Student: I want to learn what makes a nanobody better against one target: a DUF3874 domain-containing protein from Paraprevotella, possibly just one domain of it. Both sequences are here, starting with the target's.
Target: CPAEEAFARHFRAARPDEEALSVSLPELIALLRKRQPGTLTSIGMQEFSRALVAAGVERRHTEKGNRYQIVPLKTSNSYNQHFCKKS
Starting nanobody: EVQLVESGGGLVQAGGFLRLSCELRGSISRILDMAWFRQAPGKEREFVAGMVLEESYAEFVKGRFTISRDNAKSTVYLQMSSLKPEDTAIYFCARKKKLDVGPFRPEDLYWGRGTQVTVSS

Predicted starting complex, target first:
Amino acid sequence: CPAEEAFARHFRAARPDEEALSVSLPELIALLRKRQPGTLTSIGMQEFSRALVAAGVERRHTEKGNRYQIVPLKTSNSYNQHFCKKS
Amino acid sequence: EVQLVESGGGLVQAGGFLRLSCELRGSISRILDMAWFRQAPGKEREFVAGMVLEESYAEFVKGRFTISRDNAKSTVYLQMSSLKPEDTAIYFCARKKKLDVGPFRPEDLYWGRGTQVTVSS
């Protein structure tokens, strides 16, 4: 679950009435790789997408493809282990 | 309705300092996807500095201007130093209508009214 752990260190799912940063999967992967070089070297897009949705991240279908609604954390020391559980 | 309230413009001598402020009003106060643009007479608006997840700068201002934020006040700042006469312009605060990590495209932004910065020689 390295991808889910990397996400949870820097971001969380947006709450329903919360203004969110809308990103594609390639954009999110680039953000995570910038913060943790070497992470996400072999993750499948469908695998990562399913993990995010299972963790409560809203996926929106748009003209530009799927967009994920996330919020940056104020600190990057969160260790959210529920991402590591298979659904 | 989103409102951007700029302040801090004025007249300053070359080599001087100025701090611009932009308060975000009328929405949830997260300081994301905000930027400063400027427009000199007879020129198009140009990107100066932006704040998405981290700071970014136009090449012509690197080392002289700093963008920062104060989330408690819902305010973004542009600290300007080593000012030159060519920095004379109206400075506009802007924020994306839809928050993302892409570039600041003028048609996708809410705009402030602008604040005049004049740098005399």
């Amino acid at each position: 679950c390295p991808a889910e752990e990397a996400f949870a260190r820097h971001f969380r799912a947006a709450r329903p009435d919360e203004e969110a940063l809308s990103v594609s999967l390639p954009e999110l992967i680039a953000l995570l790789r910038k913060r943790q070089p070497g992470t996400l070297t072999s993750i499948g897009m469908q695998e990562f997408s399913r993990a995010l949705v299972a963790a409560g991240v809203e996926r929106r279908h748009t003209e530009k493809g799927n967009r994920y609604q996330i919020v940056p954390l104020k600190t990057s020391n969160s260790y959210n282990q529920h991402f590591c559980k298979k659904s | 309705e989103v409102q951007l309230v700029e302040s801090g413009g004025g007249l300053v001598q070359a080599g001087g300092f100025l701090r611009l402020s932009c308060e975000l009003r009328g929405s949830i106060s997260r300081i994301l996807d905000m930027a400063w643009f400027r427009q000199a007479p007879g020129k198009e608006r140009e990107f100066v500095a932006g704040m998405v997840l981290e700071e970014s700068y136009a090449e012509f201002v690197k080392g002289r201007f700093t963008i920062s934020r104060d989330n408690a006040k819902s305010t973004v700042y542009l600290q300007m130093s080593s000012l030159k006469p060519e920095d004379t312009a109206i400075y506009f605060c802007a924020r994306k209508k839809k928050l993302d990590v892409g570039p600041f495209r003028p048609e996708d932004l809410y705009w402030g009214r602008g604040t005049q910065v004049t740098v005399s020689s």
What does the binding site look like?

Tutor: It has two characters. One side is an acidic loop, Asp17, Glu18 and Glu19, leading through Ala20 into a strand with Leu21, Ser22 and Val23. The other is greasier: the target's Phe11, Leu31, Val71 and Pro72, with charged Glu27, Lys34 and Arg35 on the helices nearby. Everything we discuss, structures and binding outcomes alike, is computed; nothing was measured in the lab.

Student: And how does the starting nanobody sit there?

Tutor: Residues are counted straight along each chain, not by an antibody scheme. In CDR1, the binder's Ile28 packs against the target's Glu19, Leu32 covers Pro72, and Arg30 lies on Val71 and hydrogen-bonds to the backbone of Pro72, though it sits near a like charge, Arg12. In CDR2, Leu53 nestles among Phe11, Leu21, Leu31 and Pro72, while Glu54 forms salt bridges with Lys34 and Arg35. In CDR3, Arg95 pairs with Glu19, Leu99 packs on Glu19, Ala20 and Leu21 and shares a backbone-to-backbone hydrogen bond with Ser22, and Val101 lies on Leu21, Val23 and Glu27. This is our first parent.

Student: I only have budget for variants that improve binding. Does the candidate with L32G and D100E qualify?

Tutor: In the parent, Leu32 covers the target's Pro72, and Asp100 lightly touches Leu21, Ser22 and Arg67. It doesn't qualify: predicted binding drops a long way, and the parent stays. The model can't place this candidate reliably, so there are no new contacts to read. Glycine has no side chain to cover Pro72, which may be part of the trouble.

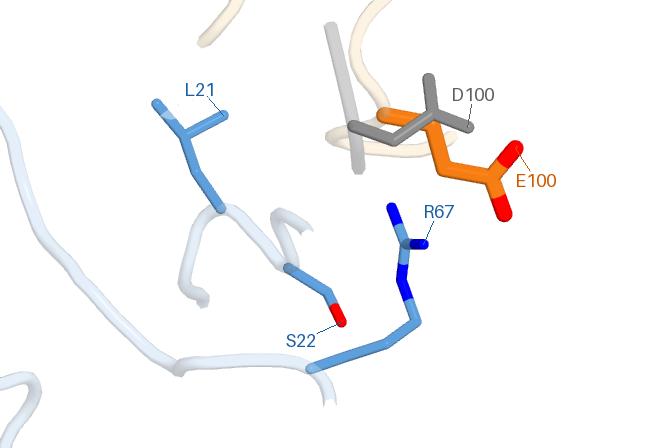
Close-up of D100E, with the old side chain in gray, the new one in orange and the target's Leu21, Ser22 and Arg67 in blue. Each close-up shows one of several predicted models, with close polar atoms joined by dashes; some don't hold up in repeat predictions, and the text doesn't count them.

Student: Up, down, or flat: binding after R30N, D100S and V101F together?

Tutor: Arg30 lies on the target's Val71 and bonds to the Pro72 backbone, Asp100 makes its light contacts near Arg67, and Val101 packs on Leu21, Val23 and Glu27. Down, and by a large margin in the prediction, so the parent is unchanged. Again the new contacts can't be trusted. Asparagine is shorter than arginine and uncharged, so it probably can't replace what Arg30 does, but three mutations share the blame.

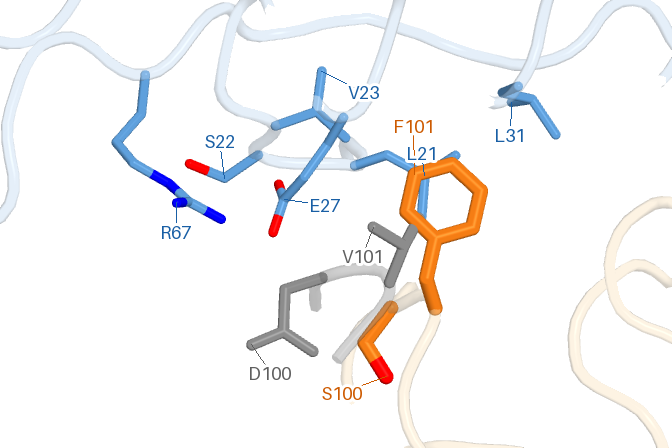
Close-up of V101F and D100S, with the target's Leu21, Ser22, Val23, Glu27, Leu31 and Arg67.

Student: Does the S27R, L53Q, L99V variant enhance binding of the nanobody to the target?

Tutor: Ser27 has no lasting contact with the target. Leu53 sits among Phe11, Leu21, Leu31 and Pro72, and Leu99 packs on Glu19, Ala20 and Leu21 beside its backbone bond to Ser22. No, the candidate is predicted to bind far less well, and we keep the parent. Its pose is too uncertain to interpret. A likely contributor is Gln53, which puts a polar group where the target offers mostly nonpolar surface.

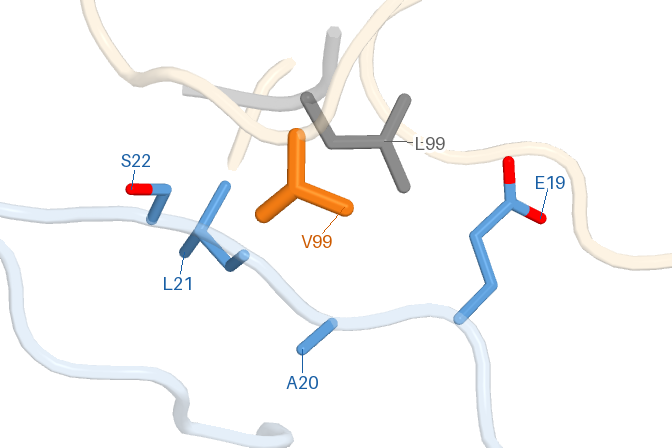
Close-up of L99V, laid onto the earlier design's pose, with the target's Glu19, Ala20, Leu21 and Ser22.

Student: What is the net effect on binding when the parent is altered to carry I28K, R30M and L32Y?

Tutor: These replace Ile28 on the target's Glu19, Arg30 on Val71 and the Pro72 backbone, and Leu32 on Pro72. The prediction is a net loss, clear but not as steep as the earlier ones; the parent stays. This time the contacts can be read. Lys28 finds no stable partner, Met30 only grazes Pro72 and Lys74, and Tyr32 still packs on Pro72. Ser27 gains a hydrogen bond to Glu19 and Ser29 packs there too, evidently not enough to compensate. Methionine's lack of charge and hydrogen-bonding groups may explain some of the loss.

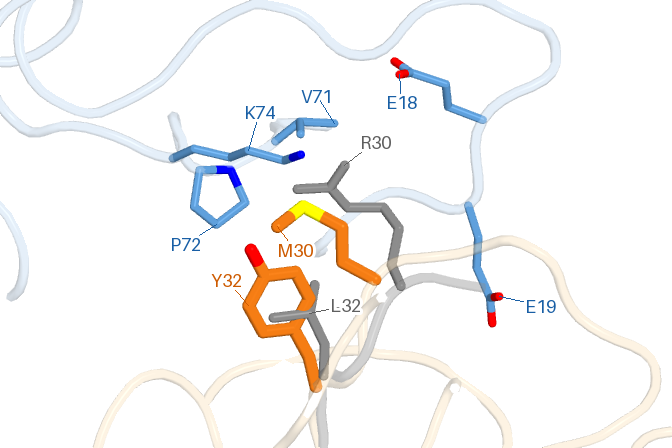
Close-up of R30M and L32Y, with the target's Glu18, Glu19, Val71, Pro72 and Lys74.

Student: Quick question: do R30L, E54D and R95P make the nanobody bind the target better?

Tutor: All three old residues are busy: Arg30 with the target's Val71 and Pro72, Glu54 in salt bridges with Lys34 and Arg35, and Arg95 in one with Glu19. No, it is expected to bind much worse, and the parent holds. No dependable pose emerges. Proline at 95 carries no charge, so the salt bridge to Glu19 cannot form, a plausible part of the cost.

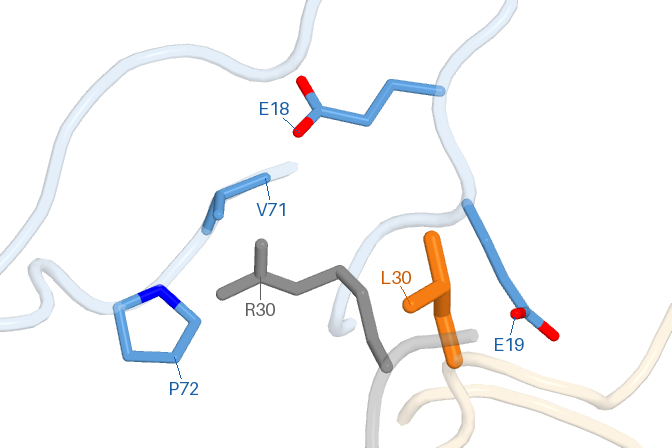
Close-up of R30L, laid onto the earlier design's pose, with the target's Glu18, Glu19, Val71 and Pro72.

Student: I can only afford improvements. Do I28T and L53F qualify as a pair?

Tutor: Ile28 packs on the target's Glu19, and Leu53 on Phe11, Leu21, Leu31 and Pro72. The pair doesn't qualify; modelled binding falls sharply and the parent remains. The contacts are unresolved. Phenylalanine is nonpolar like leucine but bulkier, so it may not fit the same space, though Thr28 could matter as well.

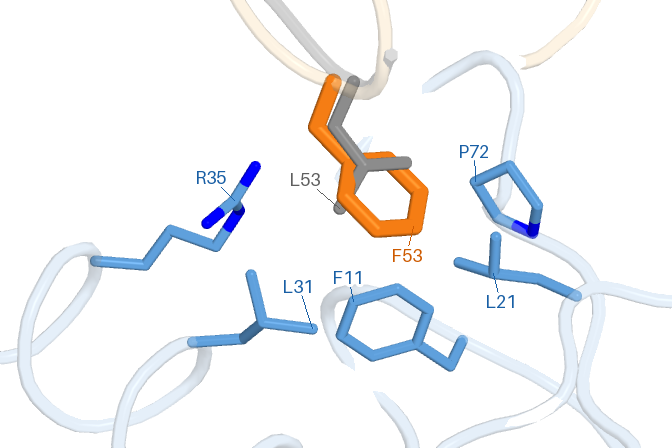
Close-up of L53F, laid onto the earlier design's pose, with the target's Phe11, Leu21, Leu31, Arg35 and Pro72.

Student: Up, down, or flat for L32A, D33E and L53I?

Tutor: Leu32 covers the target's Pro72, Asp33 just brushes Leu21, and Leu53 fills its nonpolar patch. Down, heavily, by prediction; same parent. The model gives no placement worth reading. Alanine is much smaller than leucine and would cover less of Pro72, but nothing here separates the three mutations.

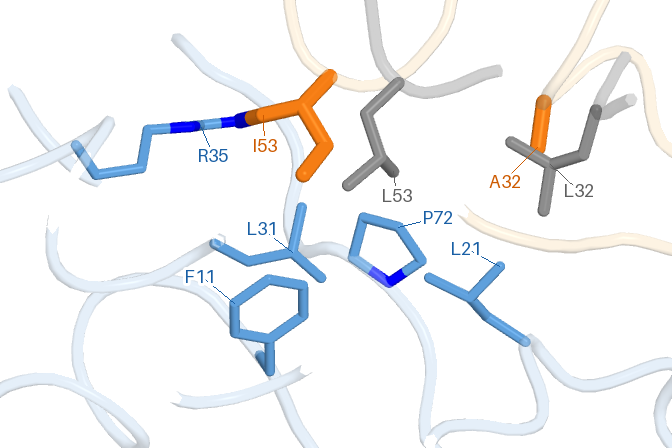
Close-up of L53I and L32A, with the target's Phe11, Leu21, Leu31, Arg35 and Pro72.

Student: Does a candidate with L32F, L53D and L99G enhance binding?

Tutor: It changes three leucines at once: the one on the target's Pro72, the one among Phe11, Leu21, Leu31 and Pro72, and the one on Glu19, Ala20 and Leu21. No, it is predicted to reduce binding greatly, so the parent carries on. The pose is unreliable. A negative charge at 53, facing mostly nonpolar side chains, is a likely problem.

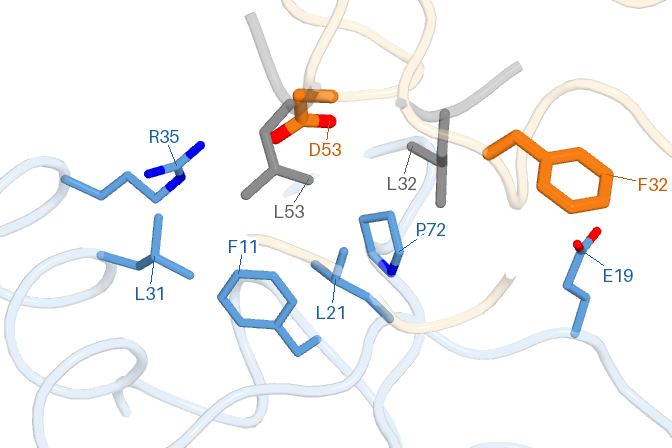
Close-up of L53D and L32F, laid onto the earlier design's pose, with the target's Phe11, Glu19, Leu21, Leu31, Arg35 and Pro72.

Student: What is the net effect of R30H with R95L?

Tutor: Both arginines work in the parent, Arg30 at the target's Val71 and Pro72, Arg95 in its salt bridge with Glu19. A large net loss is predicted, and the parent stays. We can't see reliable replacement contacts. Leucine at 95 cannot pair with Glu19's charge, which probably hurts; how much His30 adds is unknown.

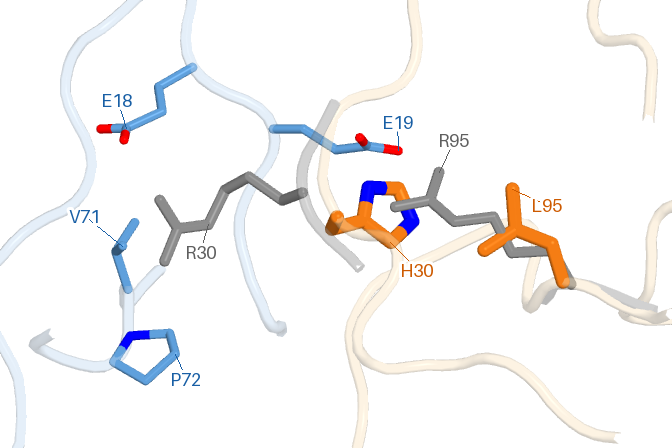
Close-up of R30H and R95L, laid onto the earlier design's pose, with the target's Glu18, Glu19, Val71 and Pro72.

Student: Quick one: do S27T and L32Y make it bind better?

Tutor: Ser27 has no firm contact in the parent, and Leu32 packs on the target's Pro72. No, it is predicted to bind far worse, and the parent is kept. Oddly, the visible contacts look healthy: Tyr32 still packs on Pro72, Thr27 is as idle as Ser27 was, and Arg30 even picks up Glu18. The contacts simply don't explain this result.

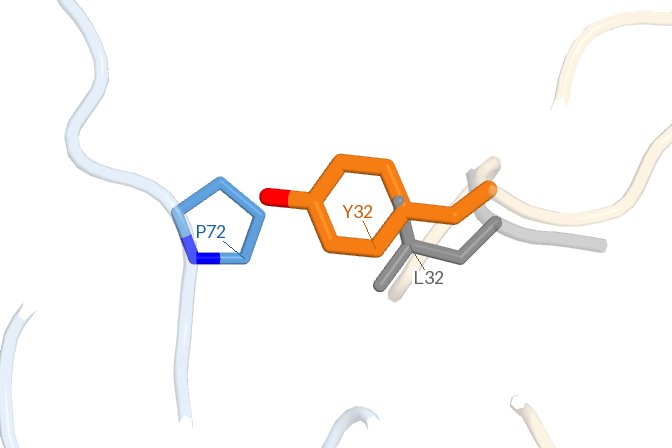
Close-up of L32Y, with the target's Pro72.

Student: Does I28R plus L99Y qualify for my improvements-only budget?

Tutor: Ile28 packs on the target's Glu19; Leu99 packs on Glu19, Ala20 and Leu21 and bonds to Ser22 through the backbone. It doesn't qualify, with a steep predicted drop, so no change of parent. Where the new side chains land is unclear. An arginine near Glu19 sounds attractive on charge alone, so perhaps the larger, more polar Tyr99 is what fits poorly.

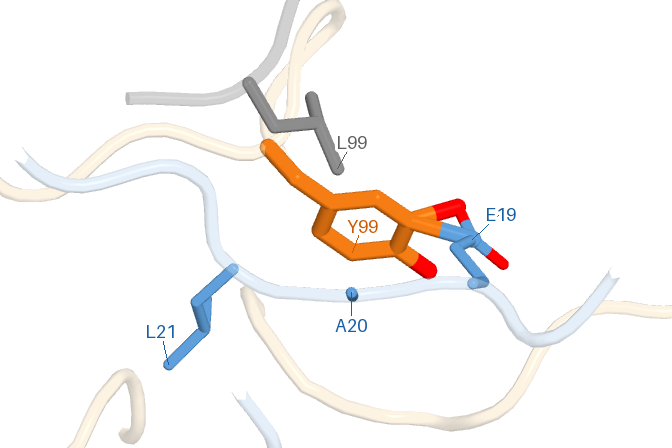
Close-up of L99Y, with the target's Glu19, Ala20 and Leu21.

Student: Up, down, or flat: binding after I28N, S29I and D33G?

Tutor: Ile28 packs on the target's Glu19, Ser29 has no steady contact, and Asp33 only grazes Leu21. Up, by a clear margin in the prediction, and this candidate becomes the new parent. Asn28 lightly touches Asp17 and Glu19, Ile29 lightly touches Glu19, and Gly33 touches nothing steadily. Arg30, itself unmutated, now hydrogen-bonds to Glu19 through its backbone, and its side chain bonds to Glu19's backbone. That firmer hold on the acidic loop may be the benefit, but we can't say which mutation brings it.

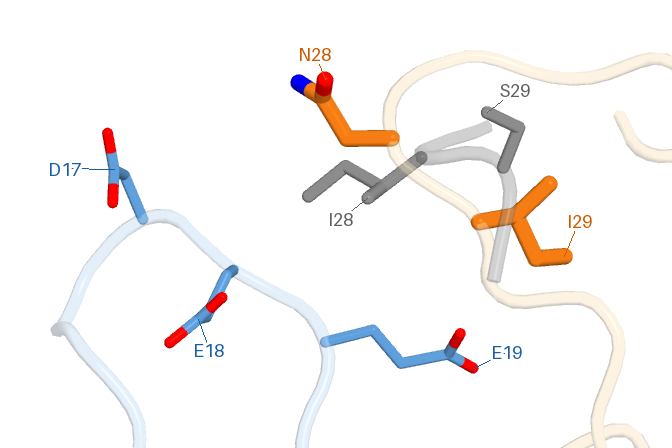
Close-up of I28N and S29I, with the target's Asp17, Glu18 and Glu19.

Student: Working from that parent, does the N28D, D100G, V101Y variant enhance binding?

Tutor: Asn28 lightly touches the target's Asp17 and Glu19, Asp100 lightly touches Leu21, Ser22 and Arg67, and Val101 now packs on Leu31 as well as Leu21, Val23 and Glu27. No, binding is predicted to be far weaker, and the parent stands. The model offers no trustworthy pose. Asp28 would bring a negative charge towards two acidic residues, a likely source of repulsion, though not the only suspect.

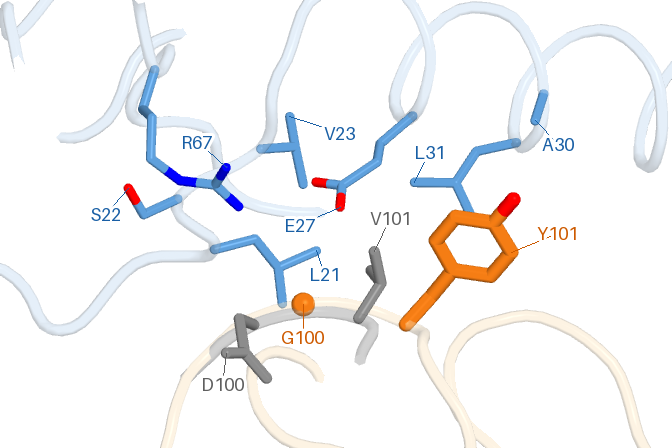
Close-up of V101Y and D100G, with the target's Leu21, Ser22, Val23, Glu27, Ala30, Leu31 and Arg67.

Student: What is the net effect of L32F and L53I on this parent?

Tutor: Leu32 now touches the target's Pro72 only lightly, while Leu53 keeps its four neighbors, Phe11, Leu21, Leu31 and Pro72. The prediction is a large net loss, so the parent is retained. Ile53 keeps all four of those contacts, but Phe32 leaves Pro72 for a faint touch on Glu19. Arg30 also loses its packing on Val71 and its side chain's bond to the Glu19 backbone. Those losses may account for some of the drop; the bulkier Phe32 could be disturbing its neighbor.

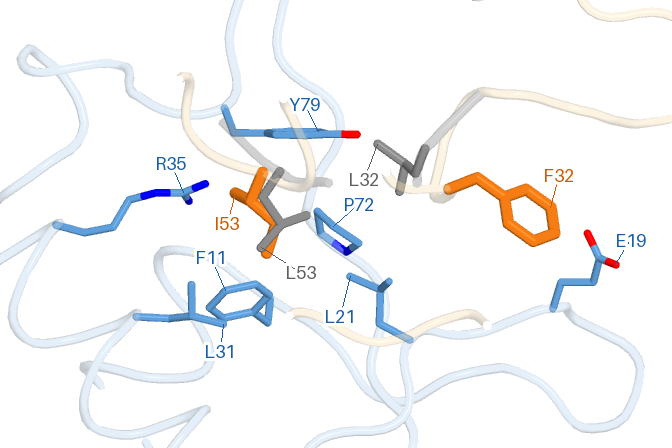
Close-up of L53I and L32F, with the target's Phe11, Glu19, Leu21, Leu31, Arg35, Pro72 and Tyr79.

Student: Quick question: do R30K, L32I and R95M improve matters?

Tutor: Arg30 does a lot in this parent: a salt bridge with the target's Glu18, two hydrogen bonds with Glu19 and packing on Val71. Leu32 grazes Pro72, and Arg95 pairs with Glu19. No, the candidate is expected to bind much worse, and the parent remains. Its interface can't be read with confidence. Methionine has no charge to offer Glu19, so losing that salt bridge is a reasonable suspicion. Whether Lys30 alone would be tolerated is untested.

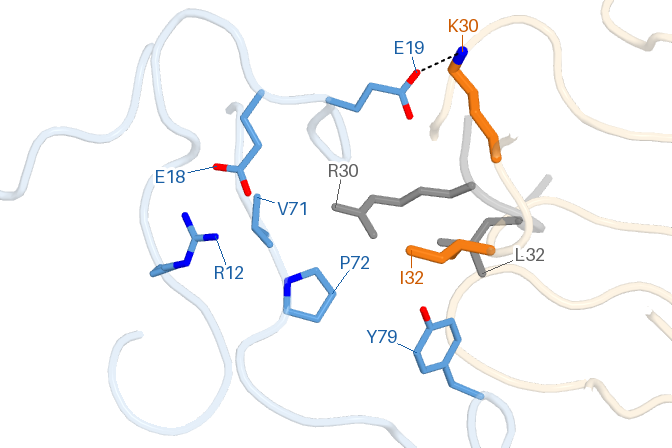
Close-up of R30K and L32I, with the target's Arg12, Glu18, Glu19, Val71, Pro72 and Tyr79.

Student: Would I29E with V101P earn a place in my budget?

Tutor: Ile29 lightly touches the target's Glu19, and Val101 packs on Leu21, Val23, Glu27 and Leu31. It wouldn't; predicted binding falls a long way, and we stay with the parent. Glu29 ends up close to Glu19, like charge against like, and Arg30 loses both hydrogen bonds there. Pro101 keeps Val23 and Glu27 but gives up Leu21 and Leu31. Repulsion at the acidic loop is a likely factor, alongside that lost packing.

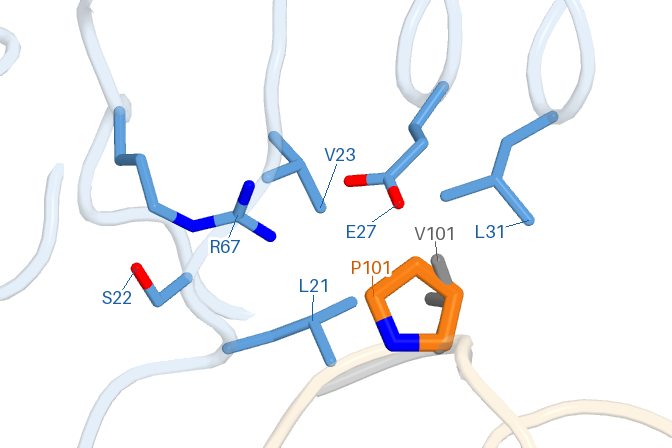
Close-up of V101P, with the target's Leu21, Ser22, Val23, Glu27, Leu31 and Arg67.

Student: Up, down, or flat for I29T, R30L and V52Y?

Tutor: Ile29 brushes the target's Glu19, Arg30 holds Glu18, Glu19 and Val71, and Val52 brushes Leu21. Down, and far down, in the model's estimate; the parent doesn't change. No pose is firm enough to describe. Leu30 has no charge to pair with Glu18, which probably costs something, but the other two mutations can't be cleared.

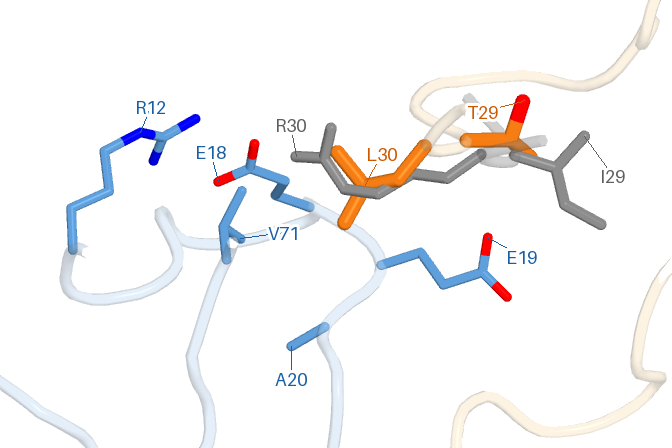
Close-up of R30L and I29T, with the target's Arg12, Glu18, Glu19, Ala20 and Val71.

Student: Does the R95K, V101L variant enhance binding?

Tutor: Arg95 makes the salt bridge with the target's Glu19, and Val101 packs on Leu21, Val23, Glu27 and Leu31. Yes, it is predicted to enhance binding clearly, and it becomes the new parent. Lys95 keeps the salt bridge, and Leu101 keeps all four neighbors. Asn28 gains a backbone-to-backbone hydrogen bond with Glu19, while Arg30's side chain lets go of the Glu19 backbone and Leu53 loses Phe11. Leucine's slightly larger nonpolar side chain may suit that patch, but the two mutations aren't separated.

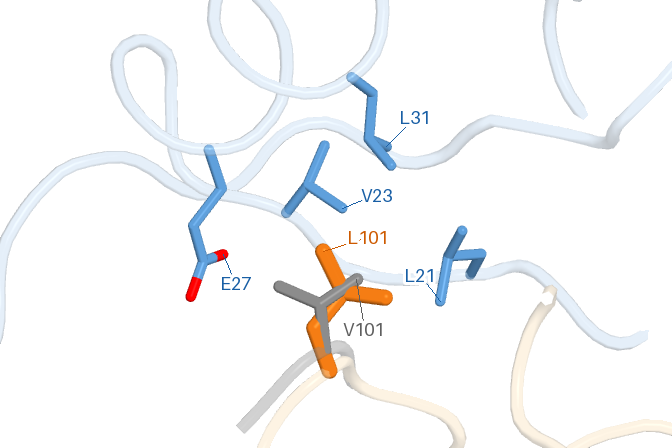
Close-up of V101L, with the target's Leu21, Val23, Glu27 and Leu31.

Student: So which design is the overall best?

Tutor: That last one. It carries I28N, S29I, D33G, R95K and V101L relative to the start, and is predicted to bind better than the start.
Best design: EVQLVESGGGLVQAGGFLRLSCELRGSNIRILGMAWFRQAPGKEREFVAGMVLEESYAEFVKGRFTISRDNAKSTVYLQMSSLKPEDTAIYFCAKKKKLDLGPFRPEDLYWGRGTQVTVSS

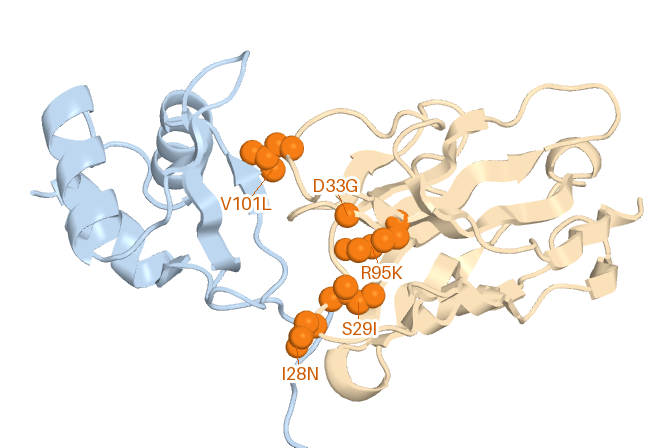
The whole final complex, with the target in pale blue, the binder in pale orange and the side chains that differ from the start as orange spheres.

Student: What, then, does this target want from a binder?

Tutor: The predictions favor answering its acidic loop with positive charge. Position 95 wants a basic side chain: lysine keeps the salt bridge with the target's Glu19, while proline, leucine and methionine all appear in losing candidates. At 30, arginine is favored, pairing with Glu18 and packing on Val71; asparagine, methionine, leucine, histidine and even lysine all lose, though always alongside other mutations. Near that loop, avoid acids at 28 and 29. Asn28 and Ile29 belong to the best design, but their separate worth is unknown.

Student: And the greasier side?

Tutor: There the predictions favor leucine at 32, 53, 99 and 101. Position 53 seems a poor place for polar or charged groups, and isoleucine can keep its contacts yet still sit in a losing pair. At 32, neither smaller nor aromatic replacements help, and tyrosine fails even while packing on Pro72. At 99, valine, glycine and tyrosine all lose in company. At 101, leucine appears in a winning pair, while phenylalanine, tyrosine and proline appear in losing sets. Keep Glu54 for its salt bridge with Lys34; its one replacement, aspartate, came in a losing trio. Keep Asp100 too, more cautiously, since its contacts are light and its replacements were never tested alone. Finally, don't judge by contacts alone: some candidates keep theirs and are still predicted to bind far worse.